User: Which surface of the Sphingomonadales regulatory protein RecX does this 65-residue minibinder cover?

Target: MADHSMNKRRERRPPRPLDPLRIEELALGYVARFATSTAKLEAYLVRKLRERGWEGDEPPDPAAIAARFADRGYIDDESYARSRAAGLLRRGYGARRIDETLRSAGIDDALRDAVEPGEGARRAAALRLARKRRFGPFAPELPDRERREKQIAALVRAGHGFDIARAVVTAAGEDEAEEWAAEAAAEED

Starting binder: GVEETRAELEIAKEALKEAEAIFDKNPYKASKALLILMYNLEMRVEALEEQLEEDIFDEEFEASE

Predicted complex (target, then binder):
Amino acid sequence: MADHSMNKRRERRPPRPLDPLRIEELALGYVARFATSTAKLEAYLVRKLRERGWEGDEPPDPAAIAARFADRGYIDDESYARSRAAGLLRRGYGARRIDETLRSAGIDDALRDAVEPGEGARRAAALRLARKRRFGPFAPELPDRERREKQIAALVRAGHGFDIARAVVTAAGEDEAEEWAAEAAAEED
Amino acid sequence: GVEETRAELEIAKEALKEAEAIFDKNPYKASKALLILMYNLEMRVEALEEQLEEDIFDEEFEASE
């Protein structure tokens, strides 16, 4: 909120329209502050242009700015995609949620395929969420059929495949679920 | 803006905390509705945290003008 009577500053006016110098400064500040993708920077610049307007002699080109920043190494889509995917797995989200998130960030098909989690990583993430929510063998009591169905649905909602979700929820005990996940990790190598 | 996004974030965090407290009291009997609510609140908190960071950056950048 603007200051009251003791602040000599004028009431804040809307920001000036962007121009060629300011849009470059904005883009540079953004990539210095945020891990991002090329498409996310472009979308951000498009939004800021819509909000503030433009007063340069030539039309702005957010796509060209973002591409140039990627060429210069200020943006690394692969690094972004790998870091984002790893973070989602650590939070217990599954491969489908990762794919949706990366697609929304403009990561192309080839890179999304390249960073797709393997079976071991997918199983480990499902275990993390099941442990956090006390599903299946992590519950105080093993779930009956109706509770298993709700728990499987919750894991699927978080992006896990049905087979993995069912395997976790229907495991006979914690040790068996952990061995099942560890088995997939060893086989991937 | 920053103030609005921060306020929305605090409301969402409190709602999630309350839902988690209900869940922790009896995880075995958690309803489908509670599980969906918790999932949705987690997603909303994440979105608001991200938006808050962008709002802060925008405010700081504009203040430098």

Advisor: It covers a long surface rich in arginine and lysine. The binder's second helix runs from target Phe135 and Arg157, past Arg91, to the helices bearing Tyr30 and Tyr44. Its first helix and connecting loop meet target Arg133 and Arg147. All structures and effects on binding here are a prediction model's estimates, presumably reasonable but not measured.

User: What does Phe23Gln/Glu53Arg/Phe57Leu do in the first trial?

Advisor: Predicted binding is reduced, so the starting design stays. In the second helix, binder residue 53 trades its salt bridge with target Arg33 for contact with Phe34, and the smaller Leu57 loses target Leu26 and Tyr44. In the first helix, Gln23 gains a hydrogen bond to the backbone of target Arg133. The losses may outweigh the gains, but no mutation can be blamed individually.

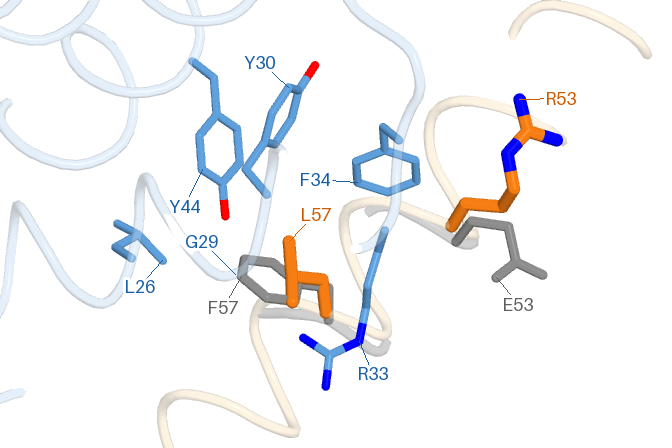
Phe57Leu and Glu53Arg near target Tyr30, Arg33 and Phe34, with old side chains gray, new ones orange and target residues blue. The close-ups each come from a single predicted structure, whose polar contacts are dashed; the discussion ignores those that don't recur across predictions.

User: What about Ile36Val?

Advisor: It is predicted to be tolerated, without gain, and is not kept. Ile36, in the binder's second helix, rests against target Arg157, while the shorter valine hardly reaches it. That packing seems to contribute little.

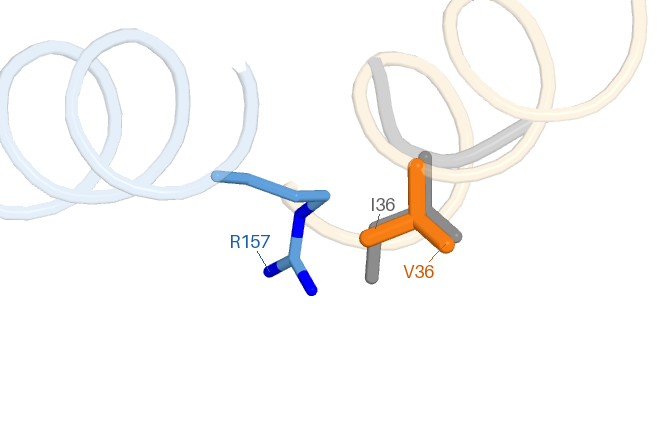
Ile36Val beside target Arg157.

User: And Glu54Gly?

Advisor: This is expected to be a far weaker binder and is discarded. Binder Glu54 lies against target Tyr30, hydrogen-bonds to it and forms a salt bridge with Arg47. The variant cannot be placed reliably, but glycine has no side chain for those interactions and may also loosen the second helix.

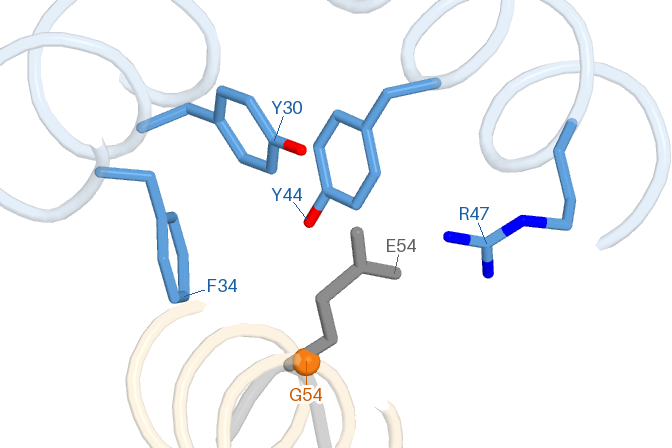
Glu54Gly laid onto the earlier design's pose, near target Tyr30 and Arg47.

User: How does Met43Trp/Phe57Leu/Phe61Asn fare?

Advisor: It is predicted to be severely damaging and is dropped. These second-helix positions supply nonpolar contact: Met43 with target Tyr93 and Arg97, Phe57 with the patch around target Tyr30, and Phe61 with target Glu25 and Leu26. No dependable complex emerges, so crowding by tryptophan and lost packing at the other sites remain only possibilities.

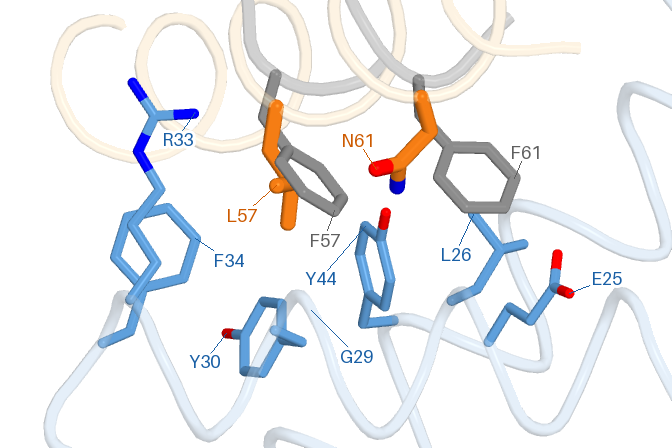
Phe57Leu and Phe61Asn with target Glu25, Leu26, Tyr30 and Tyr44.

User: What happens with Glu62Ile?

Advisor: It is expected to hurt, so glutamate stays. Near the binder's C-terminus, isoleucine still touches target Pro15 but cannot form the salt bridge to Lys48. The charge therefore appears to matter here.

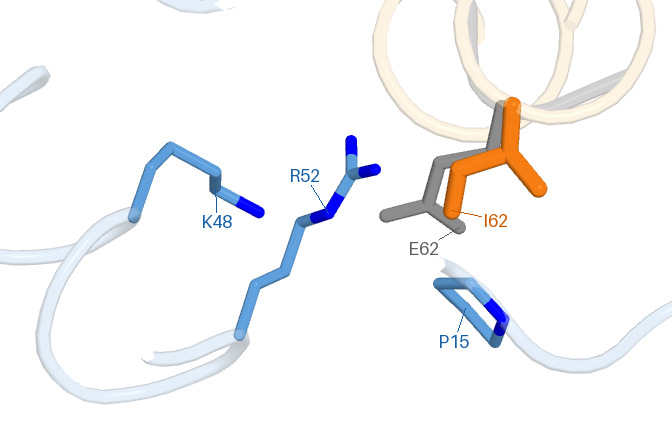
Glu62Ile near target Pro15, Lys48 and Arg52.

User: And the trial with Glu42Gln/Phe61Trp/Ser64Glu?

Advisor: It is far inferior by the score and is set aside. Glutamine removes the charge that pairs binder Glu42 with target Lys132 and Arg133, tryptophan adds bulk beside target Leu26, and binder Ser64 has no consistent partner to lose. The variant's placement is too uncertain to show which change matters.

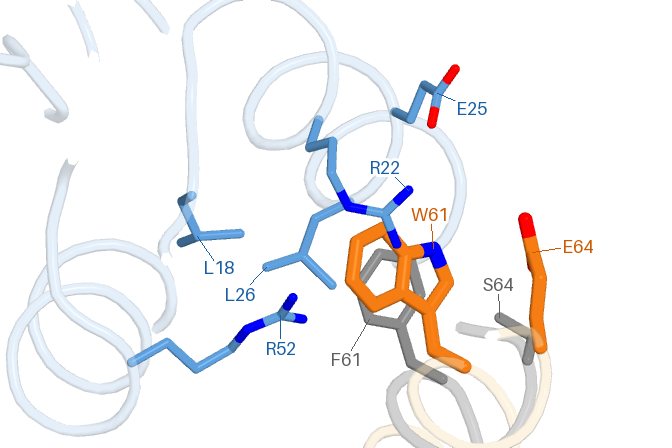
Phe61Trp and Ser64Glu near target Arg22, Glu25 and Leu26.

User: What does Phe23His do?

Advisor: Predicted binding is improved, making this the best design so far. Like phenylalanine, histidine lies against target Arg133, but its polar ring also hydrogen-bonds to that residue's backbone. Binder Glu20 gains a salt bridge to the same arginine. Gln23 brings both polar contacts too, though its companion mutations obscure their value. Histidine plausibly suits the site by combining packing with hydrogen bonding.

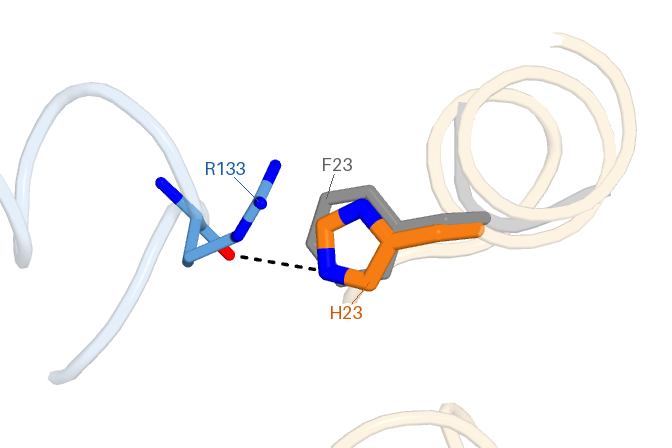
Phe23His beside target Arg133.

User: With His23 carried forward, what about Phe57Leu alone?

Advisor: The variant is expected to be a weaker binder, so Phe57 stays. Phenylalanine spans target Leu26, Gly29, Tyr30, Arg33, Phe34 and Tyr44, whereas leucine loses Leu26, Arg33 and Phe34. The salt bridge from binder Glu62 to target Lys48 also disappears. A broad aromatic ring seems to fill this patch better than a branched side chain.

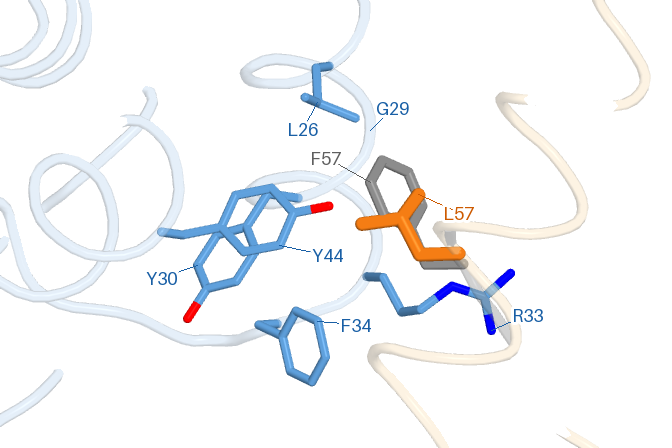
Phe57Leu among target Leu26, Gly29, Tyr30, Arg33, Phe34 and Tyr44.

User: How about Leu35Ile/Glu54Ala/Ser64Gly?

Advisor: Predicted binding is sharply reduced, and the set is rejected. Binder Leu35 normally sits against target Phe135, while Ser64 only grazes target Arg22. Alanine favors helices but, like glycine, cannot make Glu54's bonds to target Tyr30 and Arg47. That loss is a plausible cause, although combined mutations and an unresolved binding position leave it unproven.

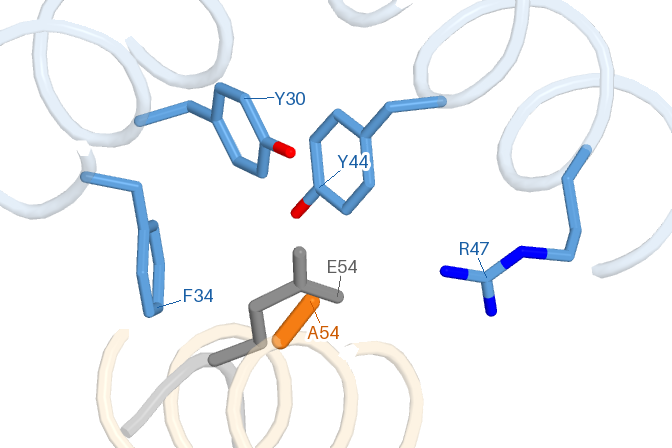
Glu54Ala near target Tyr30, Phe34, Tyr44 and Arg47.

User: What comes of Lys29Gly/Lys32Ser/Ile36Asn?

Advisor: It is predicted to be advantageous and joins His23 in the best design so far. Binder Asn36 keeps the contact with target Arg157 and adds a hydrogen bond. Ser32 largely gives up the lysine's contact with target Lys150, and loop residue 29 only brushes target Arg147 before and after. Removing two lysines may ease repulsion from this basic surface, but that effect cannot be separated from the new bond.

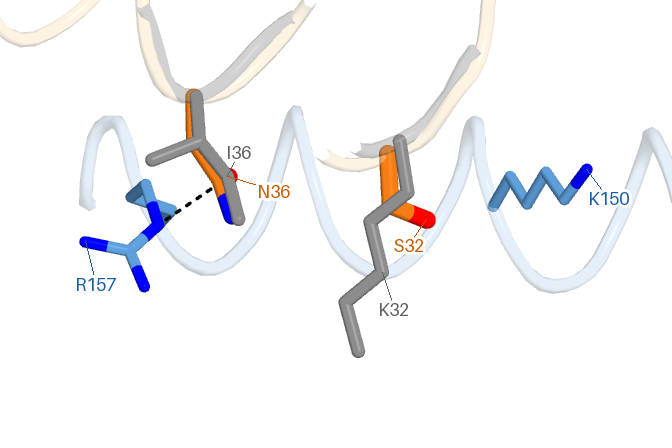
Ile36Asn and Lys32Ser with target Lys150 and Arg157.

User: On that design, what does Glu54Lys/Phe57Met/Glu60Met do?

Advisor: It is expected to hurt badly and is not adopted. Binder Lys54 loses the bonds to target Tyr30 and Arg47 and brings a like charge near that arginine. Met57 misses target Leu26 and Tyr44. Met60 touches target Arg33, which loses its salt bridges to both binder Glu60 and Glu53. Charge pairing and packing probably suffer together.

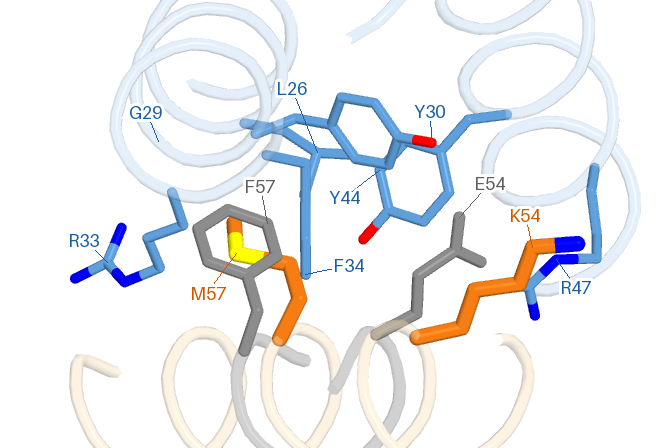
Phe57Met and Glu54Lys near target Tyr30, Arg33, Tyr44 and Arg47.

User: And Glu20Leu/Glu50Ser/Phe61Trp?

Advisor: Predicted binding is about unchanged, so the best design so far stands. Binder residues 20 and 50 lose their salt bridges to target Arg133 and Lys40, respectively. Trp61 keeps target Leu26 and exchanges Arg22 and Glu25 for Leu18. Either those bridges matter little or the larger ring compensates.

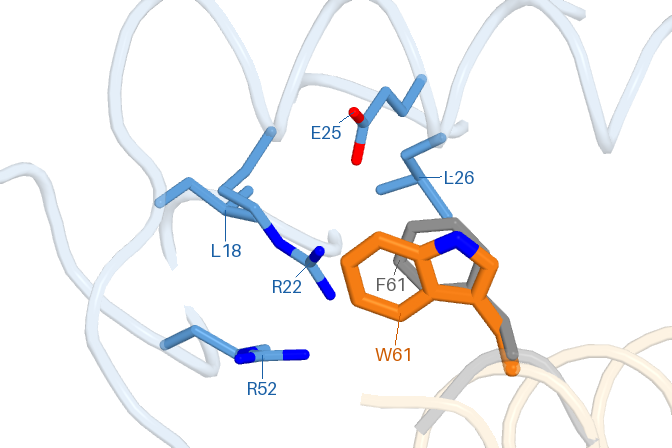
Phe61Trp near target Leu18, Arg22, Glu25 and Leu26.

User: What is the outcome of Glu3Asn/Glu50Tyr/Glu59Ile?

Advisor: The set is predicted to be tolerated but is not carried forward. Binder Tyr50 replaces the salt bridge to target Lys40 with a hydrogen bond to Tyr30. Ile59 loses the bridge to target Arg12, and first-helix residue 3 gives up only a faint contact with target Arg9. These glutamates look replaceable, at least together.

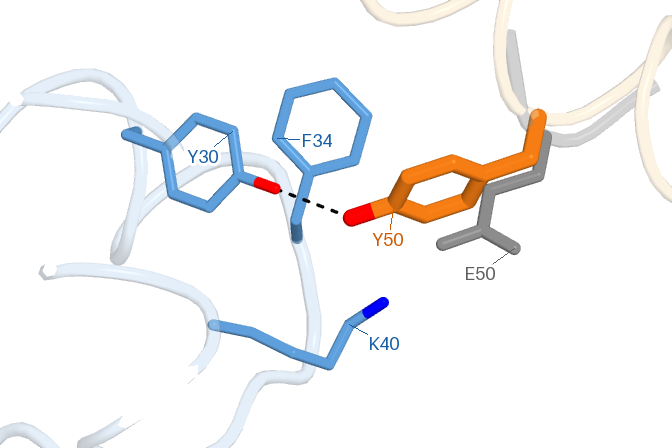
Glu50Tyr with target Tyr30, Phe34 and Lys40.

User: How does Glu20Gln compare?

Advisor: It is roughly equal by the score, and Glu20 stays. Glutamine makes no lasting target contact, so the salt bridge to target Arg133 appears dispensable. This suggests that the predicted benefit of binder His23 comes more from its own contacts than from that accompanying bridge.

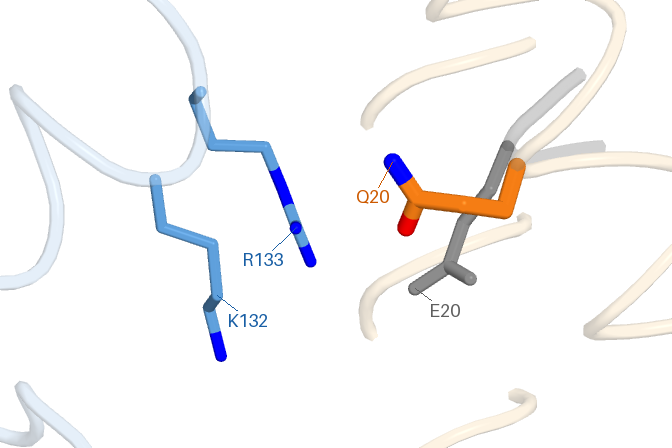
Glu20Gln near target Lys132 and Arg133.

User: What about Glu46Arg/Glu53Pro/Glu59Pro?

Advisor: This trial is predicted to be highly damaging, and nothing is kept. Binder Glu46 pairs with target Arg91 and Arg97, which would likely repel an arginine. The prolines remove acidic partners for target Arg33 and Arg12 and may kink the second helix. Without a trustworthy bound arrangement, these explanations remain inferences.

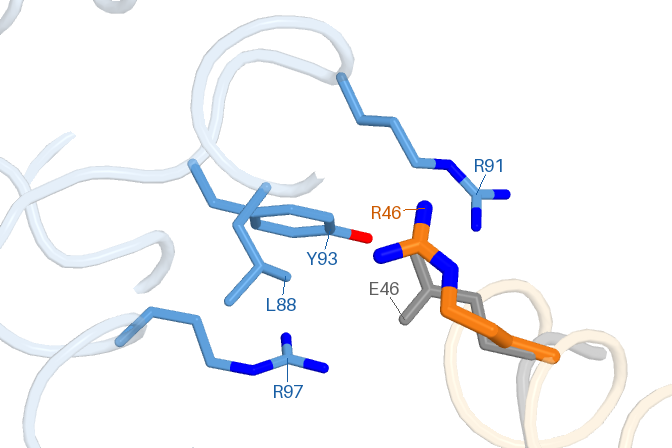
Glu46Arg laid onto the earlier design's pose, near target Arg91, Tyr93 and Arg97.

User: Which design is best overall?

Advisor: The one carrying Phe23His/Lys29Gly/Lys32Ser/Ile36Asn. It is expected to be a far stronger binder than the start, and its interface is predicted with confidence.

Its sequence: GVEETRAELEIAKEALKEAEAIHDKNPYGASSALLNLMYNLEMRVEALEEQLEEDIFDEEFEASE

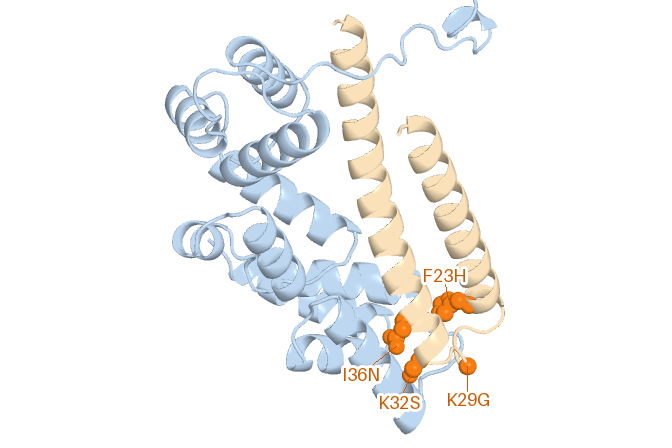
The whole final complex, with the target pale blue, the binder pale orange and side chains that differ from the start as orange spheres.

User: What does this target want from a binder?

Advisor: The predictions favor a long acidic helix with an aromatic anchor. Single mutations give the clearest support to binder Glu54 against target Tyr30 and Arg47, Glu62 against target Lys48, and Phe57 across the patch around target Tyr30. Binder Glu42, Glu46, Glu53 and Glu60 also meet basic residues, while Leu35 and Met43 provide packing, though evidence for their importance comes only from combined mutations.

Toward the binder's loop, the predictions favor polar side chains that both pack and hydrogen-bond: His23 at target Arg133 and, together with removal of the nearby binder lysines, Asn36 at target Arg157. Not every salt bridge seems needed, since binder positions 20, 50 and 59 can accept uncharged residues, and position 61 accommodates tryptophan in one combination. The changes to avoid are shrinking Phe57, stripping the charge from Glu54 or Glu62 and, more tentatively, facing target arginines with positive charges or putting prolines in the binding helix.